# Reading a minibinder's interface with 2-isopropylmalate synthase

A methionine on a loop between two helices marks this site on 2-isopropylmalate synthase from Bacillota, with nonpolar side chains and several lysines nearby. The binder is an 81-residue miniprotein. All structures and binding effects here come from computation, not from measurement.

Target sequence, possibly one domain of the enzyme: MEITNYIYANYKHVTLDELSEKFFLSKPYLSKYIKEKSGMTFGDILKNVRMKKACTMLREGNATVESIAETVGYQNVEHFNRIFKKMYQVTPVQFRNQK

Starting binder: SPVEFLLLAYIALVGGFSGGEITRKLAKRLKEKSEKASEIFERLIKAKSEEEDIEILKEVAKDEELAKEFKEAFSEVEKEQ

The predicted pose of the binder on its target:
């Protein structure tokens, strides 16, 4: 419960290093534990959480794609664009304009 | 708690897009694994609150084979993205 709540609250910046320090667990143990209990890696969970938040921001406001990428935890907007397009088959701009 | 991690993975993948492509891929994968997993997933995507999600996922967590099937489906769909 505490680990999952922490990930949700800090999805923008949380790392395995941070979890390791906060919960006094080794990074290898945490990596294995999260995968065993969820079926997904820590990195894949973060990627999906960040992208879902980005979708909400694209639909509900007029923030730029660059601003949205930064807000959800990506410093490189080109990297954000590639991941977004791979997951949703459209660019963030296209996603915003579809509805 | 295993329920919390199953919930985390489910919300990460689906996140309010119950009628989307990811949801369809999950439904297909779970149907391939078992009829029971498919039926439970239909209940899950029709749920209207986090409390309902948690109650349904408690059923999954109590059944080791169902939990395995759900975790495998989550992983497989993520790999396709």
């Amino acid at each position: 419960m505490e680990i999952t709540n922490y990930i949700y609250a800090n999805y923008k910046h949380v790392t395995l290093d941070e979890l390791s320090e906060k919960f006094f667990l080794s990074k290898p143990y945490l990596s294995k534990y999260i995968k065993e209990k969820s079926g997904m890696t820590f990195g894949d969970i973060l990627k999906n959480v960040r992208m879902k938040k980005a979708c909400t921001m694209l639909r509900e406001g007029n923030a730029t794609v660059e601003s949205i990428a930064e807000t959800v935890g990506y410093q490189n907007v080109e990297h954000f664009n590639r991941i977004f397009k791979k997951m949703y088959q459209v660019t963030p701009v296209q996603f915003r304009n579809q509805k | 708690s295993p329920v919390e991690f199953l919930l985390l993975a489910y919300i990460a993948l689906v996140g309010g897009f119950s009628g989307g492509e990811i949801t369809r891929k999950l439904a297909k994968r779970l149907k391939e694994k078992s009829e029971k997993a498919s039926e439970i997933f239909e209940r899950l995507i029709k749920a209207k609150s986090e409390e309902e999600d948690i109650e349904i996922l408690k059923e999954v967590a109590k059944d080791e084979e169902l939990a395995k099937e759900f975790k495998e489906a989550f992983s497989e769909v993520e790999k396709e993205q």

That methionine is the target's Met40, which meets both helix 1 and helix 5 of the starting binder. Each mutant is built from and compared with the reference, meaning the best design so far.

## Helix 1 and the loop that follows

Does p.Pro2Glu affect how the binder binds the target?

Result: It seems to, as predicted binding improves greatly. Near the start of binder helix 1, Pro2 only grazes the target's Lys37, whereas Glu2 rests against it. Binder Lys71 also gains contact with target Glu36. A negative side chain plausibly suits the neighbouring lysine, although no salt bridge appears. This mutant becomes the reference.

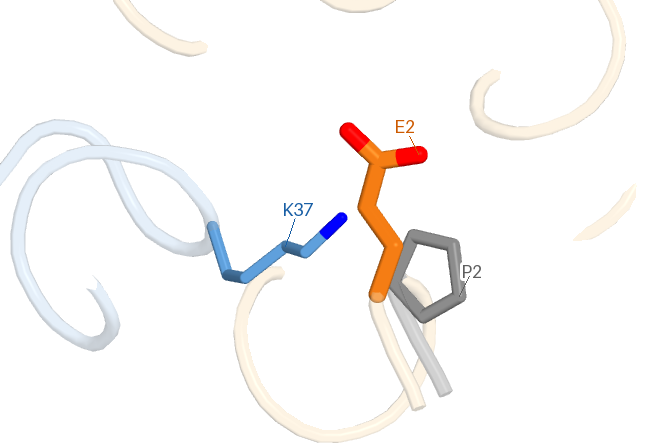
The p.Pro2Glu edit, with the old side chain in gray, the new one in orange and target Lys37 in blue. These views use one predicted model apiece and draw its polar contacts as dashes; the text follows the consensus of the predictions, so the two can differ.

What effect does p.Glu4Trp/p.Ala9Asp have on affinity for the target?

Result: Predicted affinity decreases sharply. In the reference's helix 1, Glu4 touches target Thr4, and Ala9 sits against target Ser38 and Met40. The mutant cannot be placed reliably on the target. Burying a charge beside Met40 could be costly, but the bulky tryptophan may also contribute.

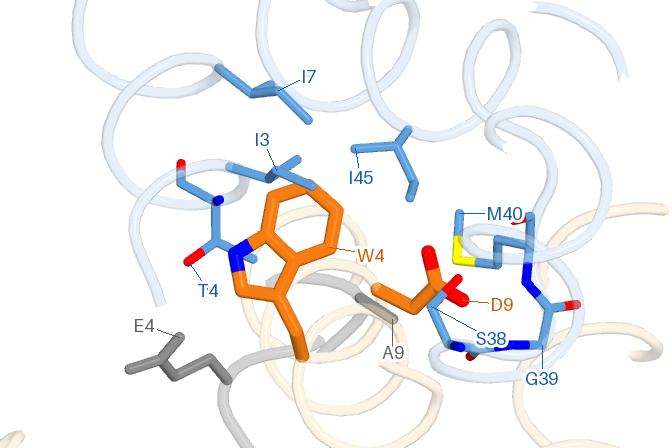
The p.Glu4Trp/p.Ala9Asp mutant laid onto the reference pose, with target Ile3, Thr4, Ile7, Ser38, Gly39, Met40 and Ile45.

Does p.Leu8Ser/p.Ser18Glu strengthen the binder's hold on the target?

Result: No, modelled binding gets much weaker. Beforehand, Leu8 in binder helix 1 lies against target Thr4, Tyr8 and Ile45, while Ser18 in the following loop meets target Tyr88. No dependable bound arrangement emerges afterward. A small polar serine probably cannot replace leucine's nonpolar packing, though the two edits are not tested separately.

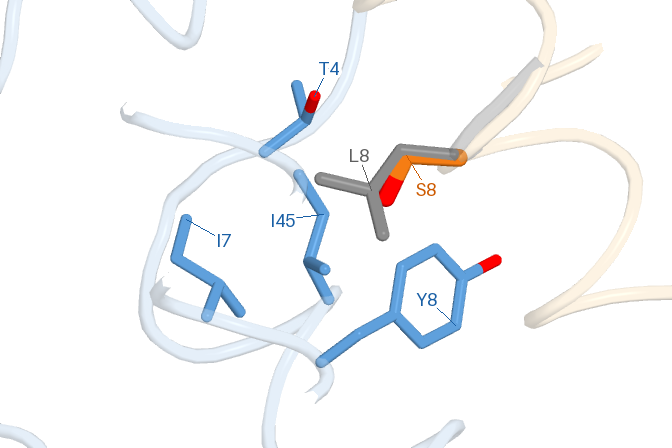
The p.Leu8Ser edit, with the mutant laid onto the reference pose beside target Thr4, Ile7, Tyr8 and Ile45.

## The binder's loops and the Met40 surface

If we make p.Phe17Met/p.Glu78Ala, do we lose affinity?

Result: No, we are predicted to gain it. In the binder's loop, Phe17 contacts target Phe95, while the flexible Met17 reaches target Lys52, Cys55 and Tyr88 as well. On helix 5, Ala78 keeps the contacts Glu78 makes with target Met40 and Asp44, giving up a salt bridge to target Lys47 but removing a negative charge beside Asp44. Binder Leu8 also picks up target Ile7.

Better loop packing, less repulsion or both could explain the gain. Both edits pass into the new reference.

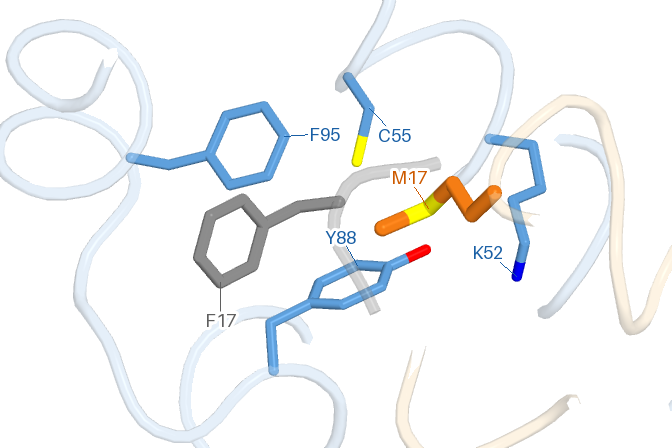
The p.Phe17Met edit, with the old binder laid onto the new pose beside target Lys52, Cys55, Tyr88 and Phe95.

Is p.Gln81Lys an upgrade over the reference for binding?

Result: No, it is a large predicted downgrade. At the binder's C-terminus, Gln81 brushes target Lys47, Lys86 and Met87. Lys81 presses against Lys86, bringing two positive charges together. Binder Glu4 gains packing and a hydrogen bond with target Met1, but the backbones of binder Ala12 and Leu13 lose their hydrogen bonds to target Lys52. Repulsion at the tail may shift how the binder sits.

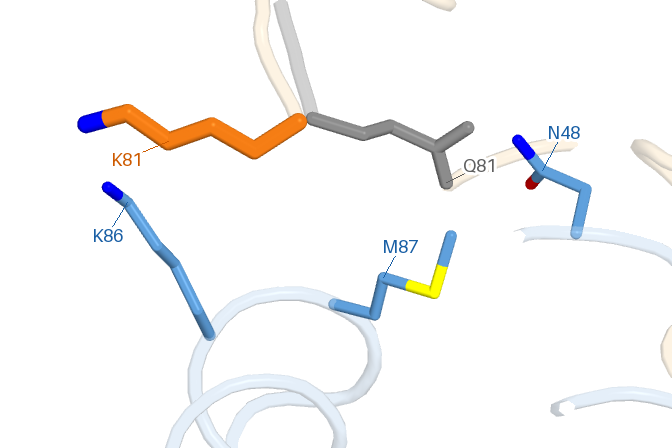
The p.Gln81Lys edit with target Asn48, Lys86 and Met87.

Following p.Phe74Leu, how does the binder compare with the reference?

Result: It is predicted to bind far worse. Either side chain on binder helix 5 touches target Met40, yet the mutant loses the backbone hydrogen bonds from binder Ala12 and Leu13 to target Lys52. The broader aromatic ring may seat the binder in a way that leucine, although also nonpolar, cannot.

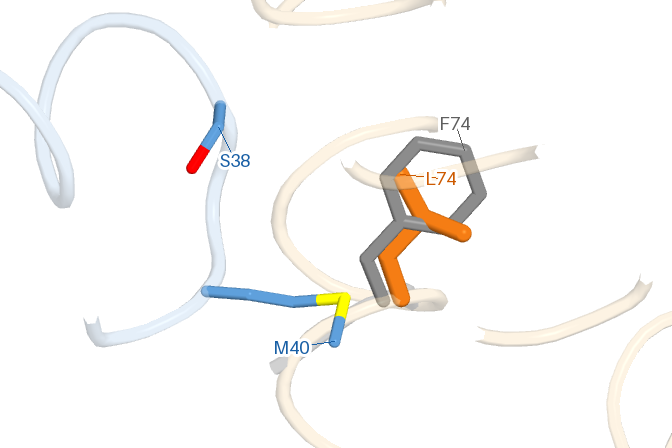
The p.Phe74Leu edit with target Ser38 and Met40.

Does p.Ala9Phe make a difference to binding?

Result: It seems to, as computed binding weakens greatly. Ala9 in binder helix 1 lies against target Met40, and the phenylalanine mutant has no trustworthy placement. There is probably too little room for a ring. A need for a small side chain would also fit the earlier mutant carrying aspartate here.

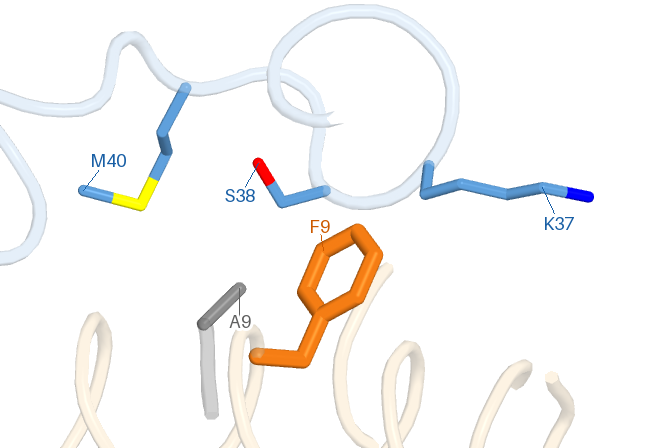
The p.Ala9Phe edit with target Lys37, Ser38 and Met40.

How does p.Ser1Trp/p.Lys71Leu affect affinity?

Result: Predicted affinity decreases steeply. The binder's N-terminal Ser1 skims target Met1, and Trp1 finds no lasting contact. On helix 5, Lys71 hydrogen-bonds to the backbone of target Glu36 and lies along Glu36 through Gly39, whereas Leu71 touches only Ser38. Binder Phe74 also loses target Met40, though binder Ser75 gains a hydrogen bond to the backbone of target Gly39. Losing lysine's reach and polar tip is a plausible cause, but neither edit is isolated.

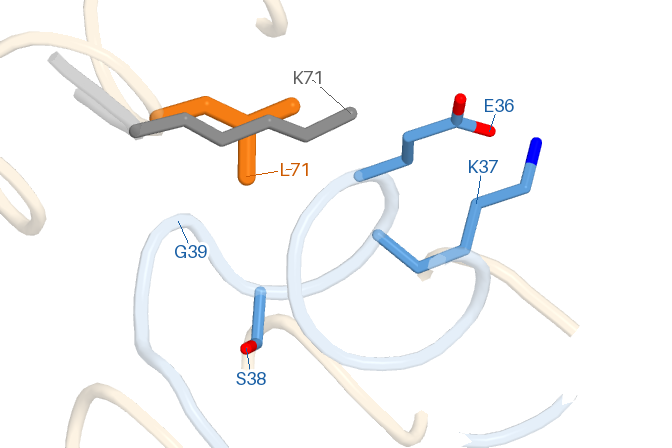
The p.Lys71Leu edit with target Glu36, Lys37, Ser38 and Gly39.

## Around target Lys52 and along binder helix 5

Does p.Ala12Met/p.Gln81Asn tighten the binder's grip on the target?

Result: No, predicted binding gets much weaker. Ala12 in binder helix 1 touches target Asn48 and hydrogen-bonds through its backbone to target Lys52, while the terminal Gln81 makes only glancing contacts. The mutant's position on the target is uncertain. Methionine may crowd a close approach of the helix, though a contribution from Asn81 cannot be excluded.

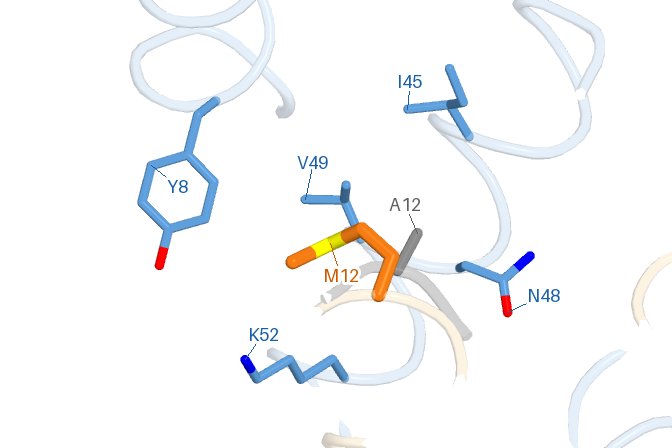
The p.Ala12Met edit with target Tyr8, Ile45, Asn48, Val49 and Lys52.

If we make p.Phe74Asn, do we lose affinity?

Result: Yes, computed affinity falls a long way. Binder Phe74 rests on target Met40, and with asparagine no reliable complex emerges. A small polar amide is probably a poor partner for methionine. Together with the leucine mutant, this suggests that the position needs both size and nonpolar character.

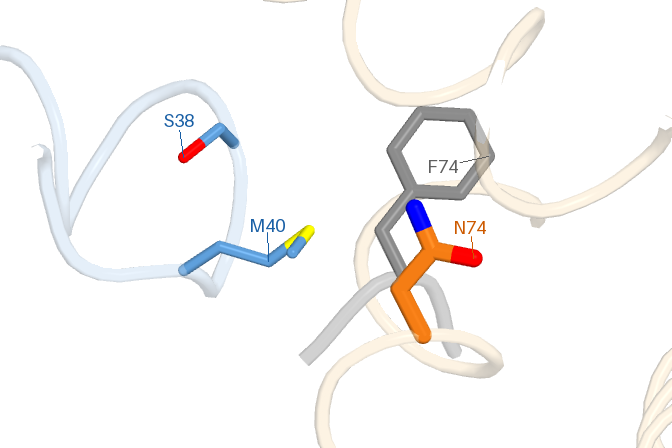
The p.Phe74Asn edit with target Ser38 and Met40.

Is p.Gly15Asp a step up from the reference?

Result: No, it is a large step down in predicted binding. In the loop after binder helix 1, Gly15 lightly touches target Lys52, while Asp15 contacts target Tyr88. Binder Glu4 loses target Thr4, binder Leu8 loses target Ile7, and binder Ala12 loses its backbone hydrogen bond to Lys52. Glycine may permit a turn that aspartate distorts.

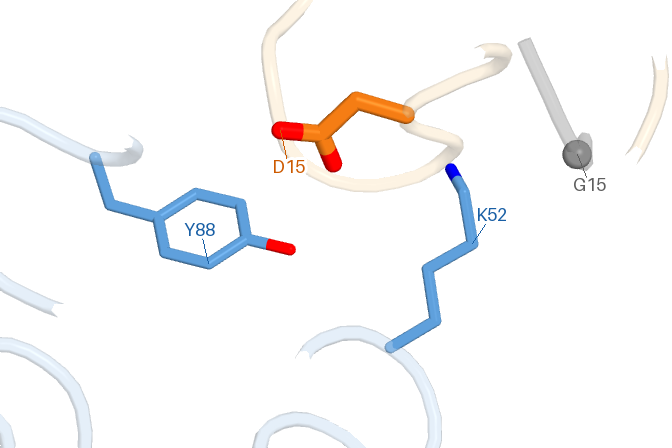
The p.Gly15Asp edit, with the old binder laid onto the new pose beside target Lys52 and Tyr88.

After p.Val14Ser, how does binding compare with that of the reference?

Result: The mutant is expected to bind worse. Val14, at the end of binder helix 1, hardly reaches target Lys52, and Ser14 has no consistent target contact. The backbone hydrogen bond from binder Ala12 to Lys52 disappears again. With so little direct contact at stake, valine may matter by supporting the end of the helix.

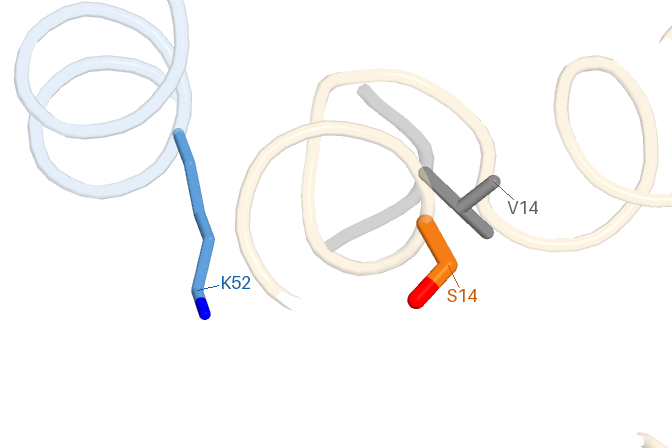
The p.Val14Ser edit with target Lys52.

Does p.Ser75Val alter how the binder binds?

Result: Apparently so, since modelled binding weakens severely. Ser75 on binder helix 5 hydrogen-bonds to target Lys35, and the mutant cannot be positioned with confidence. Valine has no hydroxyl and adds branched bulk, either of which could account for the loss.

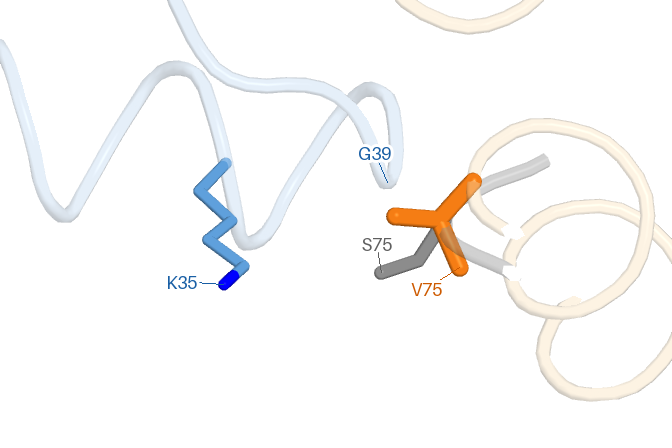
The p.Ser75Val edit with target Lys35 and Gly39.

## The contact faces of helices 1 and 5

What does p.Leu8Arg do to affinity?

Result: Predicted affinity decreases sharply. Leu8 in binder helix 1 nestles among target Thr4, Ile7 and Ile45, while the arginine mutant has no dependable placement. A long, charged side chain seems ill suited to this largely nonpolar patch. The earlier mutant carrying serine here is consistent with a preference for nonpolar packing.

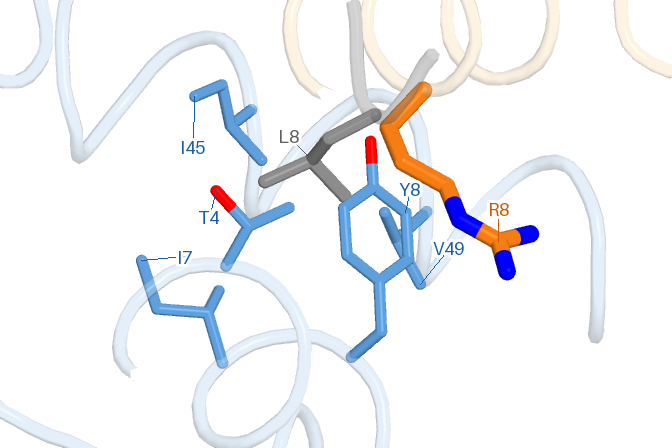
The p.Leu8Arg edit with target Thr4, Ile7, Tyr8, Ile45 and Val49.

Does p.Glu2Asn/p.Phe5His strengthen the binder's hold?

Result: No, computed binding gets far weaker. In the reference's helix 1, Glu2 meets target Lys37, and Phe5 fits among target Ile3, Thr4, Tyr33, Ile34, Lys37 and Ser38. The mutant yields no convincing bound structure. Histidine is smaller and more polar than phenylalanine, and asparagine removes a charge beside Lys37, so either edit or both may be responsible.

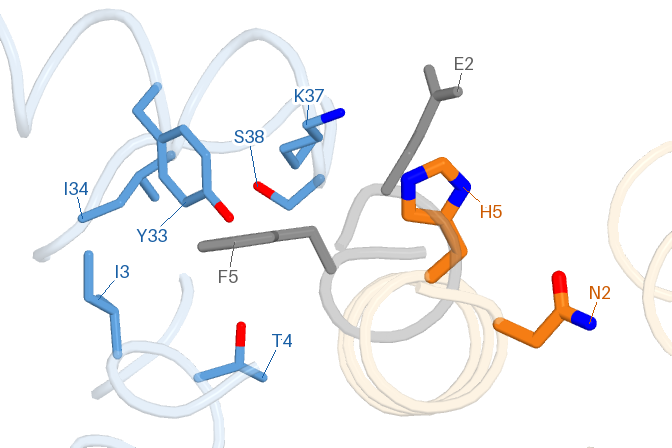
The p.Glu2Asn/p.Phe5His edits with target Ile3, Thr4, Tyr33, Ile34, Lys37 and Ser38.

If we make p.Ile11Lys, do we lose affinity?

Result: No, predicted affinity rises. Ile11 in binder helix 1 only skirts target Tyr8 and Lys52. Lys11 settles against Tyr8, and binder Leu8 gains contact with the same tyrosine. Lysine's long, flexible chain may reach the ring more easily than branched isoleucine does. This mutant becomes the reference.

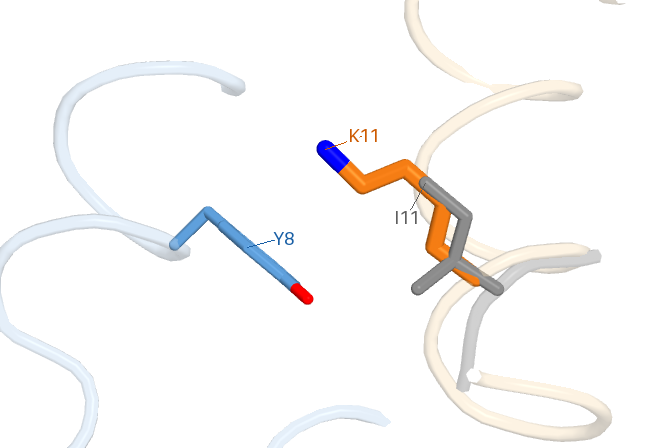
The p.Ile11Lys edit with target Tyr8.

Is p.Ala78Ser an upgrade over the reference?

Result: No, it is predicted to be a sideways move. On binder helix 5, alanine and serine both touch target Met40 and Asp44. Either small, uncharged side chain appears acceptable, and the reference keeps Ala78.

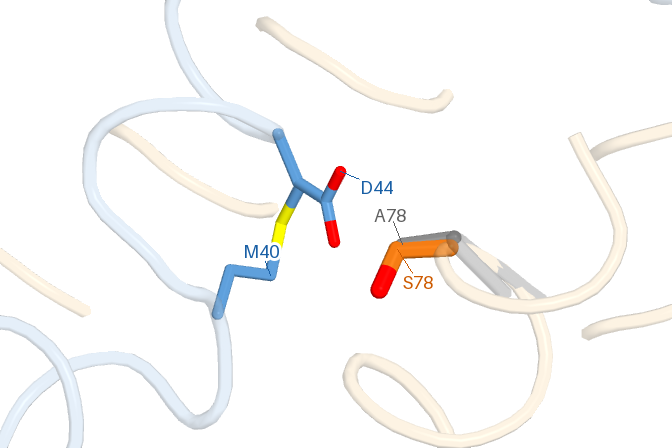
The p.Ala78Ser edit with target Met40 and Asp44.

## The whole interface

The best design of the series carries p.Pro2Glu/p.Ile11Lys/p.Phe17Met/p.Glu78Ala. It is predicted to bind far better than the starting binder, and its interface is modelled with confidence.

Final binder: SEVEFLLLAYKALVGGMSGGEITRKLAKRLKEKSEKASEIFERLIKAKSEEEDIEILKEVAKDEELAKEFKEAFSEVAKEQ

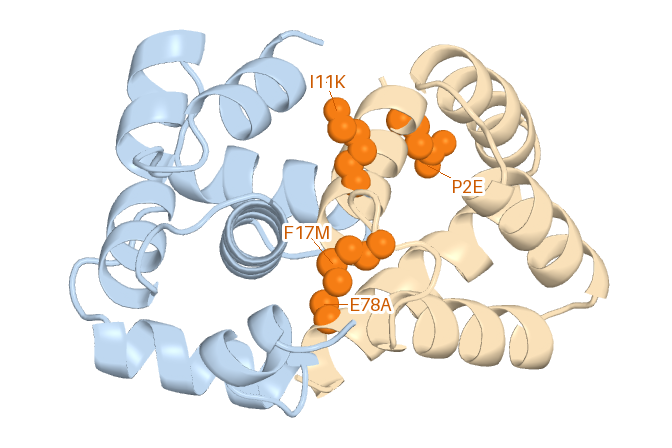
The whole final complex, with the target in pale blue, the binder in pale orange and side chains that differ from the start as orange spheres.

The predictions favor a nonpolar core with closely matched side-chain sizes. On binder helix 1, that means leucine at 8 against target Ile7, Tyr8 and Ile45, and a small alanine at 9 beside target Met40. Phenylalanine at 5 and alanine at 12 also look worth keeping, although their evidence comes from paired edits. On helix 5, aromatic Phe74 is preferred against Met40 over both leucine and asparagine.

Around that core, the predictions favor binder Glu2 beside target Lys37, binder Lys11 against target Tyr8, and binder Ser75 hydrogen-bonded to target Lys35. With less certainty, they support a flexible methionine at binder position 17, a lysine at 71 reaching the backbone of target Glu36, and a small neutral residue at 78 beside target Asp44.

They disfavor charge or excess bulk in the core, a positive charge next to target Lys86, and the polar replacements tried at binder Val14 and Gly15. Several mutants with weaker predicted binding lose one or both backbone hydrogen bonds from binder Ala12 and Leu13 to target Lys52, so those bonds are worth checking even after a distant edit.